Substitutions in a minibinder against a PepSY domain-containing protein

The target, a PepSY domain-containing protein from Pseudomonadota (possibly just one domain of it): MKTRHLLAALALAPAFAFAHGDIKCDVPKAEWQPQTALQAKLEKDGWKKVRKVKVENGCYEVYGFDENNKRAEKFYNPKTFELVNEVKKP

The starting binder, 94 residues long: GEEEIDDAFYRAEQAAVEALEKKIKKYNATVFFVEDVETDTLSIEILSKDGRIIAQRIVPGARALKRAPDMPERFSRIVMSFYEDSLAALVAAQ

The two are predicted to dock like this:
């Protein structure tokens, strides 16, 4: 059972559940910030290490180790650097 | 499946990072990967402590590399060749 589905089922306030396959960032390439700026921001904000960025569906998918030193994969808007979604790995 | 291939490749990338960072630690540098699915490329980057790119290798055909029967060994050779080609830039960045 995927953890994402359980979290969506537990929401009490008006909340939007985003399915993994629907992740898109509709940002013109000219407005994108460099991926190195995202890397620096995340490490400043508490990620222990950013290891890889994958460009897919108009988003930055960031791989690495979060503030708890746990393996993480998260999707970010390439202009605003807002978190769009995240994937838990076993 | 695709997820298993991506996971296996990410593990190969992390092994390469661990080995390469041991070699470049004295230059205060780290290694980073950028995969672009739309252009089918993997960029291997050596970064300074302040995030400046010291050296970069763009590897085309990333999907094919991930699926190569000798993927771990081929990727290791690509990374090692990149390190060897990057030595002058690493020294100059001191």
């Amino acid at each position: 059972m995927k953890t994402r589905h359980l979290l969506a089922a537990l929401a009490l306030a008006p909340a939007f559940a985003f399915a993994h396959g629907d992740i898109k960032c509709d940002v013109p390439k000219a407005e994108w910030q460099p991926q190195t700026a995202l890397q620096a921001k995340l490490e400043k904000d508490g990620w222990k290490k950013v290891r890889k960025v994958k460009v897919e569906n108009g988003c930055y998918e960031v791989y690495g180790f979060d503030e708890n030193n746990k393996r993480a994969e998260k999707f970010y808007n390439p202009k605003t650097f807002e978190l769009v979604n995240e994937v838990k790995k076993p | 499946g695709e997820e298993e291939i991506d996971d296996a490749f990410y593990r190969a990338e992390q092994a390469a990072v661990e080995a390469l960072e041991k070699k470049i630690k004295k230059y205060n540098a780290t290694v980073f990967f950028v995969e672009d699915v739309e252009t089918d490329t993997l960029s291997i980057e050596i970064l300074s402590k302040d995030g400046r790119i010291i050296a970069q290798r763009i590897v085309p055909g990333a999907r094919a590399l991930k699926r190569a029967p000798d993927m771990p060994e081929r990727f290791s050779r690509i990374v090692m060749s990149f390190y060897e080609d990057s030595l002058a830039a690493l020294v100059a960045a001191q």

The site centres on a target strand running from Lys49 to Glu56, rich in positive side chains and flanked by a helix bearing Gln35 through Glu43. The binder's first strand pairs with this strand, while its first helix lies over the target's Arg51, Lys52, Tyr63 and Arg71. All structures, and the effect of every substitution, are computed rather than measured. Each mutant is made from, and compared with, the best design so far.

1. What does F32E do, given that Phe32 in the binder's first strand rests against the target's Gln35, Gln39 and Val50 through Val53? Result: It is predicted to be severely damaging, and no reliable complex emerges. A carboxylate probably cannot replace a broad nonpolar ring between the target's helix and strand.

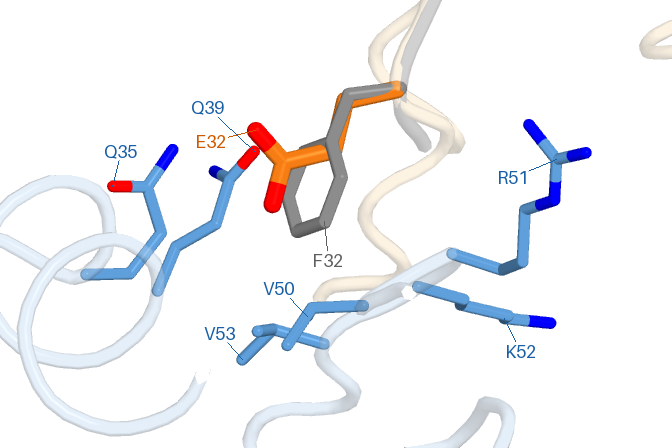
F32E overlaid on the earlier pose, with the old side chain gray, the new one orange, and target Gln35, Gln39 and Val50 through Val53 blue. Only one of the repeated predictions is pictured each time, with dashes for its possible hydrogen bonds; the description keeps to bonds found in a majority of the models.

2. Binder Glu35, on the same strand, forms a salt bridge with target Lys52, lies against Lys54 and shares backbone hydrogen bonds with Val53 and Val55. How does E35W fare? Result: The predicted effect is strongly negative. The binder's placement becomes uncertain, plausibly because a bulky neutral ring replaces an acid between two lysines.

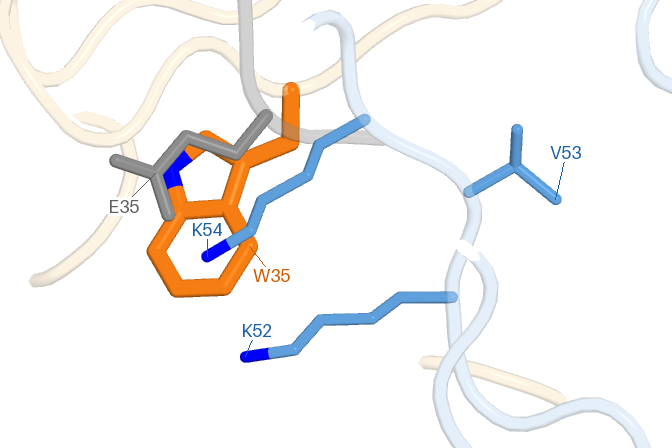
E35W beside target Lys52, Val53 and Lys54.

3. What happens when E21D shortens the binder's first-helix glutamate that pairs with target Arg51? Result: The substitution is predicted to be tolerated, but is not kept. Aspartate makes no lasting contact, suggesting that this salt bridge contributes little.

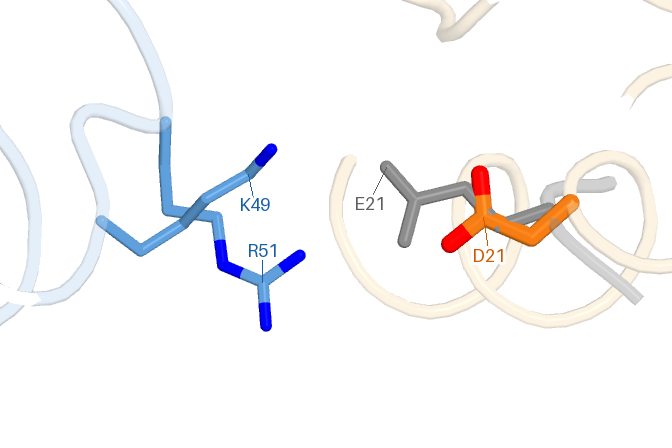
E21D near target Lys49 and Arg51.

4. Gly51, in a binder loop, only grazes target Thr36. What follows from G51H? Result: This mutant is predicted to be advantageous and becomes the best design so far. The histidine settles against target Gln39 and Ala40 and hydrogen-bonds to Glu43, apparently extending the interface to helix surface that glycine cannot reach.

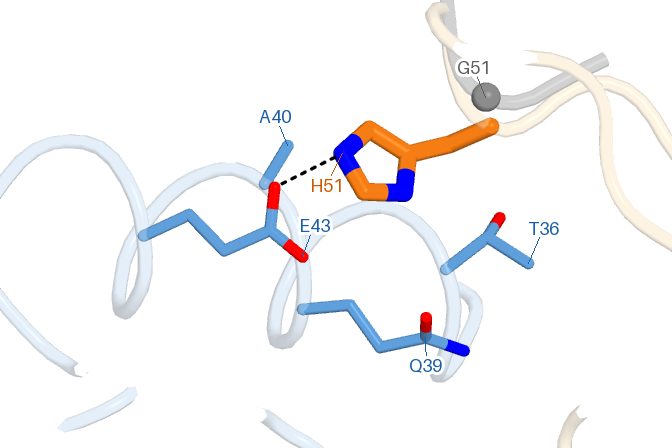
G51H with target Thr36, Gln39, Ala40 and Glu43.

5. Glu45, in the binder's second strand, hydrogen-bonds to target Gln35. What if E45Q removes its charge? Result: The predicted effect is neutral, and the mutant is set aside. Glutamine keeps the hydrogen bond, so the charge seems unnecessary. Elsewhere, binder Glu21 loses its salt bridge to target Arg51.

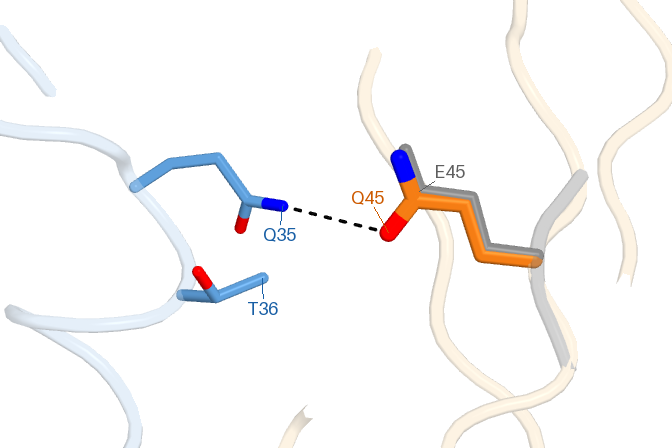
E45Q beside target Gln35 and Thr36.

6. In the binder's first helix, Phe9 brushes target Lys52, while Glu13 lies against that lysine and pairs with its charge. How do F9W and E13Y act together? Result: They are predicted to be highly damaging, leaving no dependable binding arrangement. The lost acid may be responsible, but added bulk at either position could also matter.

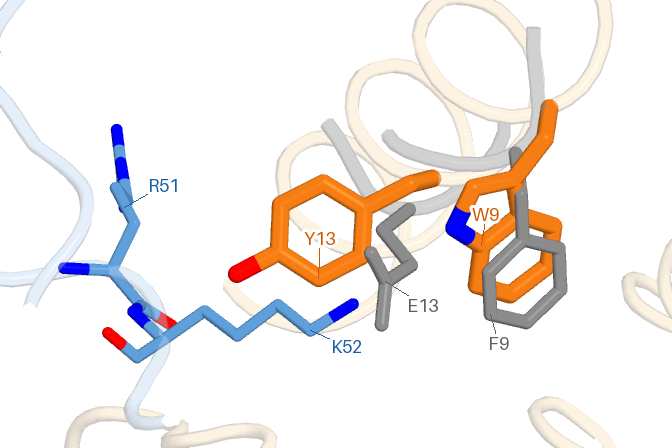
F9W and E13Y overlaid on the earlier pose, with target Arg51 and Lys52.

7. What about F9K with E13H, at the same two binder positions next to target Lys52? Result: Again the predicted effect is strongly negative, and the docking is uncertain. Both mutants remove Phe9 and Glu13, so neither loss can be singled out. The added lysine may also repel the target's.

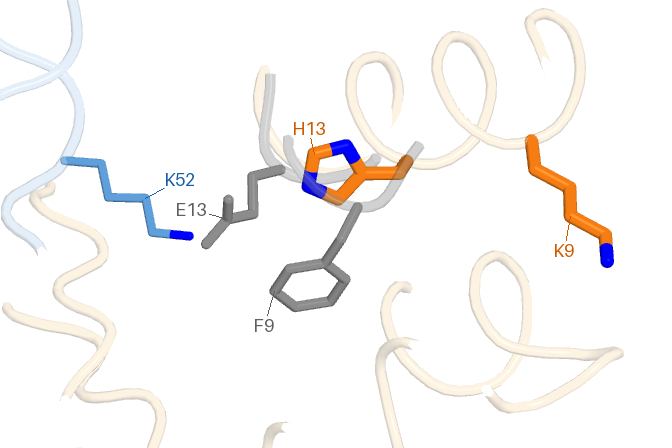
F9K and E13H overlaid on the earlier pose, with target Lys52.

8. Tyr10, on the binder's first helix, nestles against target Lys52, Tyr63 and Arg71. What does Y10V do? Result: It is predicted to be damaging. Valine makes no sustained contact, and polar links disappear from binder Asp6 to target Lys54 and from binder Gln14 and Glu21 to target Arg51. The ring probably helps seat the whole helix.

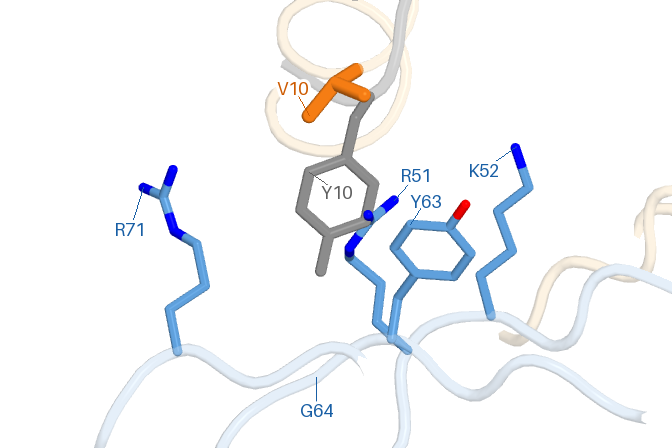
Y10V with target Arg51, Lys52, Tyr63 and Arg71.

9. How does F32D fare, where the binder's ring covers target Gln39 and Val50 through Val53? Result: A large negative effect is predicted, with no trustworthy complex. Both acids fare alike here, consistent with a need for nonpolar packing despite the positive charges nearby.

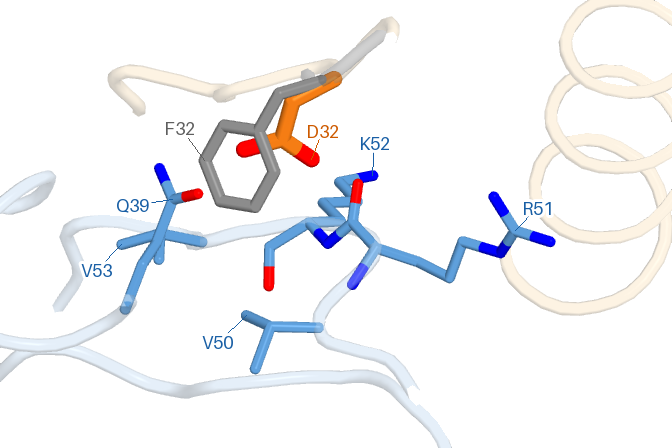
F32D overlaid on the earlier pose, with target Gln39 and Val50 through Val53.

10. Binder Glu21 pairs with target Arg51, and binder Phe33, in the first strand, touches target Lys52 and bonds to the backbone of Val53. What comes of E21K with F33D? Result: The pair is predicted to be severely damaging, and the binder cannot be placed reliably. Lysine may repel the arginine, and aspartate loses the ring and suits strands poorly, but their effects cannot be separated.

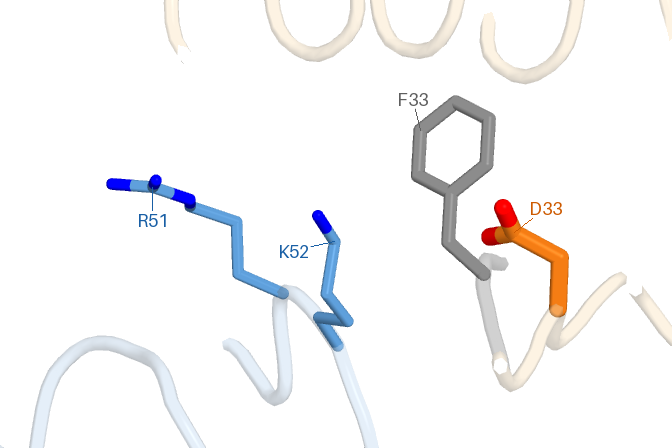
F33D beside target Arg51 and Lys52.

11. What if E45D shortens the binder side chain that hydrogen-bonds to target Gln35? Result: The prediction is essentially unchanged, and the substitution is not kept. Aspartate holds no steady contact, and binder Gln14 and Glu21 lose their polar links to target Arg51. These interactions all appear dispensable here.

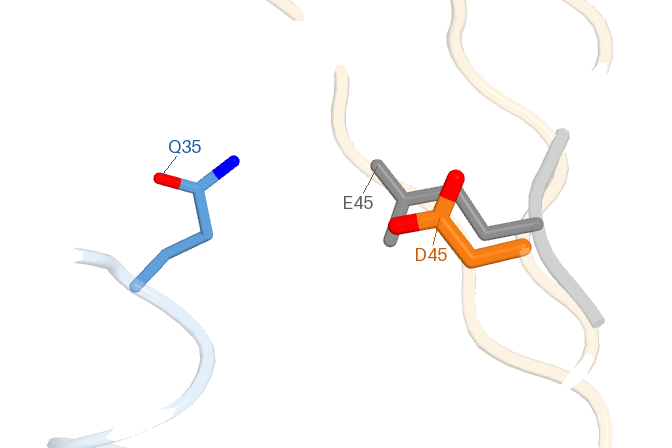
E45D near target Gln35.

12. On the binder's first helix, Asp7 pairs with target Lys89 while sitting near the like-charged Glu73, and binder Glu21 pairs with target Arg51. How do D7L and E21W fare? Result: Their predicted effect is strongly negative, with no convincing bound arrangement. Trading two acids for hydrophobic residues may spoil the charge match with this positive surface, though neither substitution is tested alone.

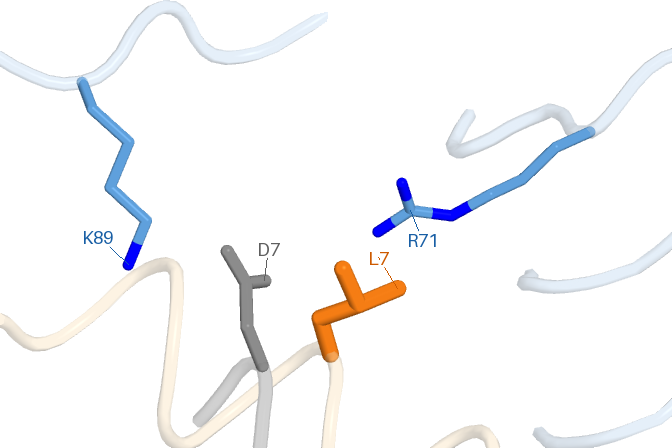
D7L near target Arg71 and Lys89.

13. What does E35F do to the binder's strand, where the glutamate lies against target Lys52 and Lys54? Result: It is predicted to be highly damaging, and the complex is poorly defined. Like tryptophan, phenylalanine cannot form the salt bridge to Lys52, which may explain both outcomes.

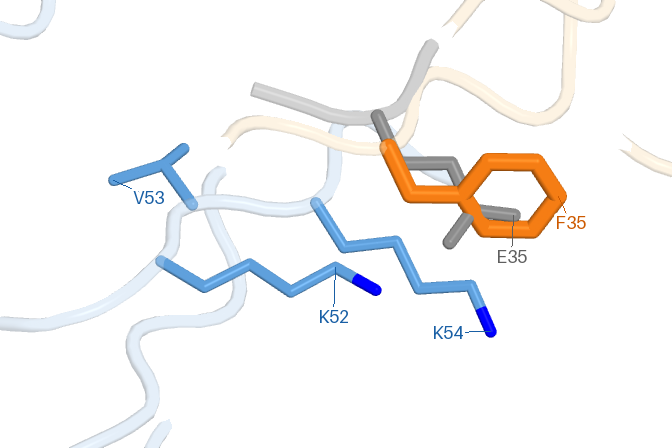
E35F overlaid on the earlier pose, with target Lys52, Val53 and Lys54.

14. The binder's loop residue His51 rests on target Gln39 and Ala40 and hydrogen-bonds to Glu43. What happens with H51M? Result: The predicted effect is negative, so histidine stays. Methionine merely skims these residues and Thr36. Like glycine, it lacks the polar ring that seems to suit this patch.

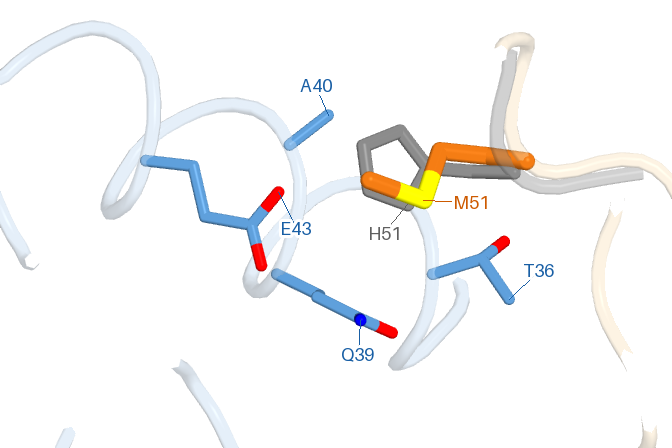
H51M with target Thr36, Gln39, Ala40 and Glu43.

15. Val17, in the binder's first helix, now makes only glancing contact with target Arg51. What does V17A change? Result: It is predicted to be advantageous and is carried forward. Binder Ala17 and Phe33 both press against the arginine, and binder Val31 gains a backbone hydrogen bond to it. The smaller side chain probably allows a closer fit, outweighing contacts lost from binder Asp36 to target Val55 and from binder Glu45 to target Gln35.

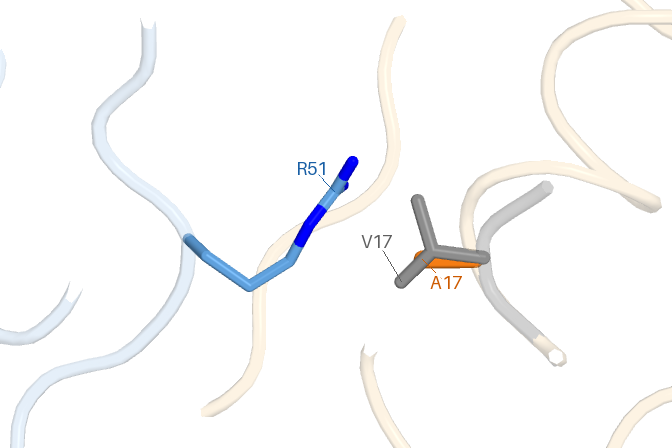
V17A beside target Arg51.

16. Binder Tyr10 lies against target Arg51, Lys52, Tyr63 and Arg71, while binder Glu45 now hardly reaches target Gln35. What do Y10F and E45Q do together? Result: The predicted effect is positive, and both are kept. Phe10 exchanges contact with target Lys52 for Phe65, and Gln45 grazes target Thr36. Binder Gln14 shifts its packing from target Arg51 to Phe65, and binder Glu38 gains a salt bridge to target Lys29. E45Q alone is neutral in mutant 5, hinting that the less polar ring suits its aromatic neighbours, but Y10F is never tested separately.

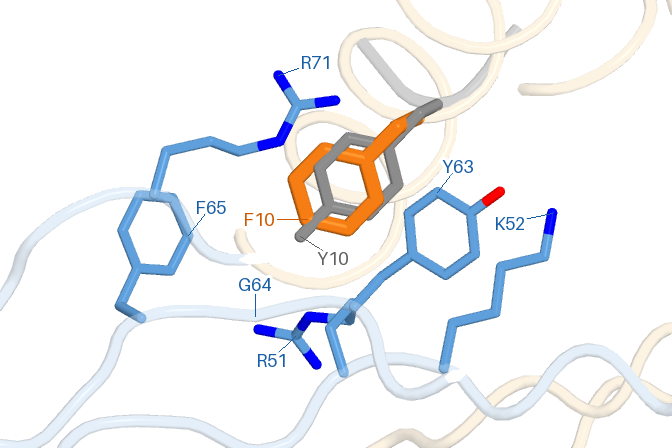
Y10F among target Arg51, Lys52, Tyr63, Phe65 and Arg71.

17. Binder Phe10 contacts target Arg51, Tyr63, Phe65 and Arg71, and Asp36 in the binder's first strand just brushes target Val55. How do F10M and D36W fare? Result: Together they are predicted to be severely damaging. Trp36 rests on Val55, but Met10 only skims Tyr63, and salt bridges vanish from binder Asp7 to target Arg71 and from binder Glu38 to target Lys29. Losing the ring is a plausible cause, as with Y10V, although the tryptophan may contribute.

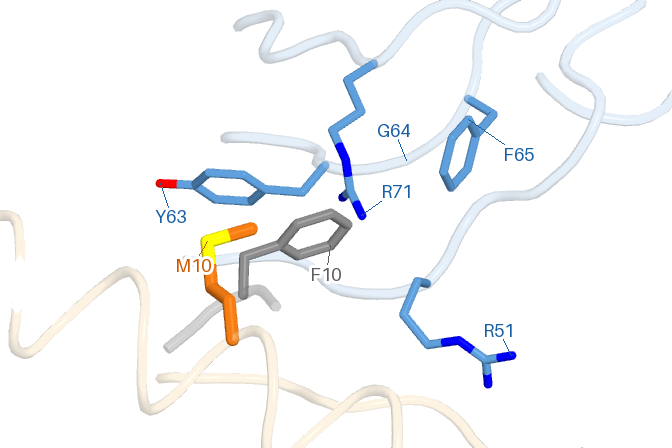
F10M with target Arg51, Tyr63, Phe65 and Arg71.

18. Glu3, early in the binder's first helix, has no regular contact with the target. What does E3Q do? Result: It is predicted to be tolerated, with no clear gain, and is not kept. Glutamine lightly touches target Val87 and Lys89, probably too peripherally to matter.

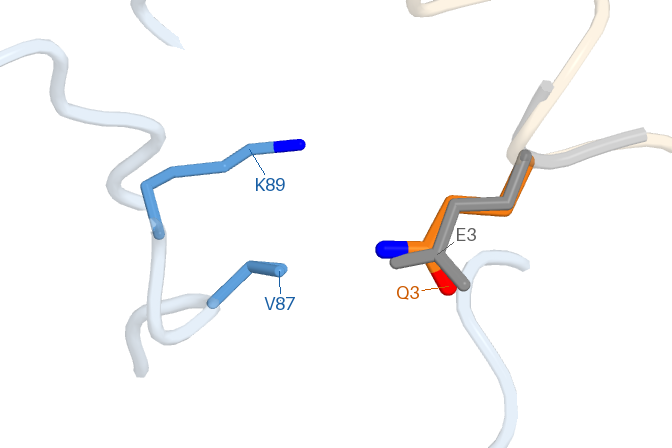
E3Q near target Val87 and Lys89.

The best design overall is mutant 16, which carries Y10F, V17A, E45Q and G51H. It is predicted to be far better than the start, with a confidently modelled interface.

Its sequence: GEEEIDDAFFRAEQAAAEALEKKIKKYNATVFFVEDVETDTLSIQILSKDHRIIAQRIVPGARALKRAPDMPERFSRIVMSFYEDSLAALVAAQ

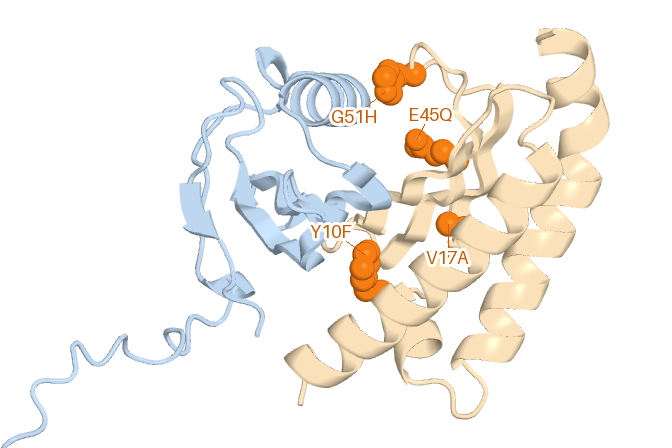
The whole final complex, with the target pale blue, the binder pale orange and the side chains that differ from the start as orange spheres.

What does this target want from a binder? The predictions favor a strand that pairs with the backbone of target Arg51, Val53 and Val55. On that binder strand they favor nonpolar rings at positions 32 and probably 33, and glutamate at 35 to meet target Lys52. On the binder's first helix, they favor an aromatic ring at 10, apparently best as phenylalanine, and a small alanine at 17 beside target Arg51. Histidine at binder position 51 adds packing and a hydrogen bond on the target's helix.

The predictions disfavor acids at binder position 32, aromatic residues at 35, methionine at 51 and loss of the ring at 10. They also argue for keeping acids at 7, 13 and 21 facing the target's lysines and arginines, although that evidence comes only from paired substitutions. Conservative changes at binder positions 3, 21 and 45 are predicted to be tolerated.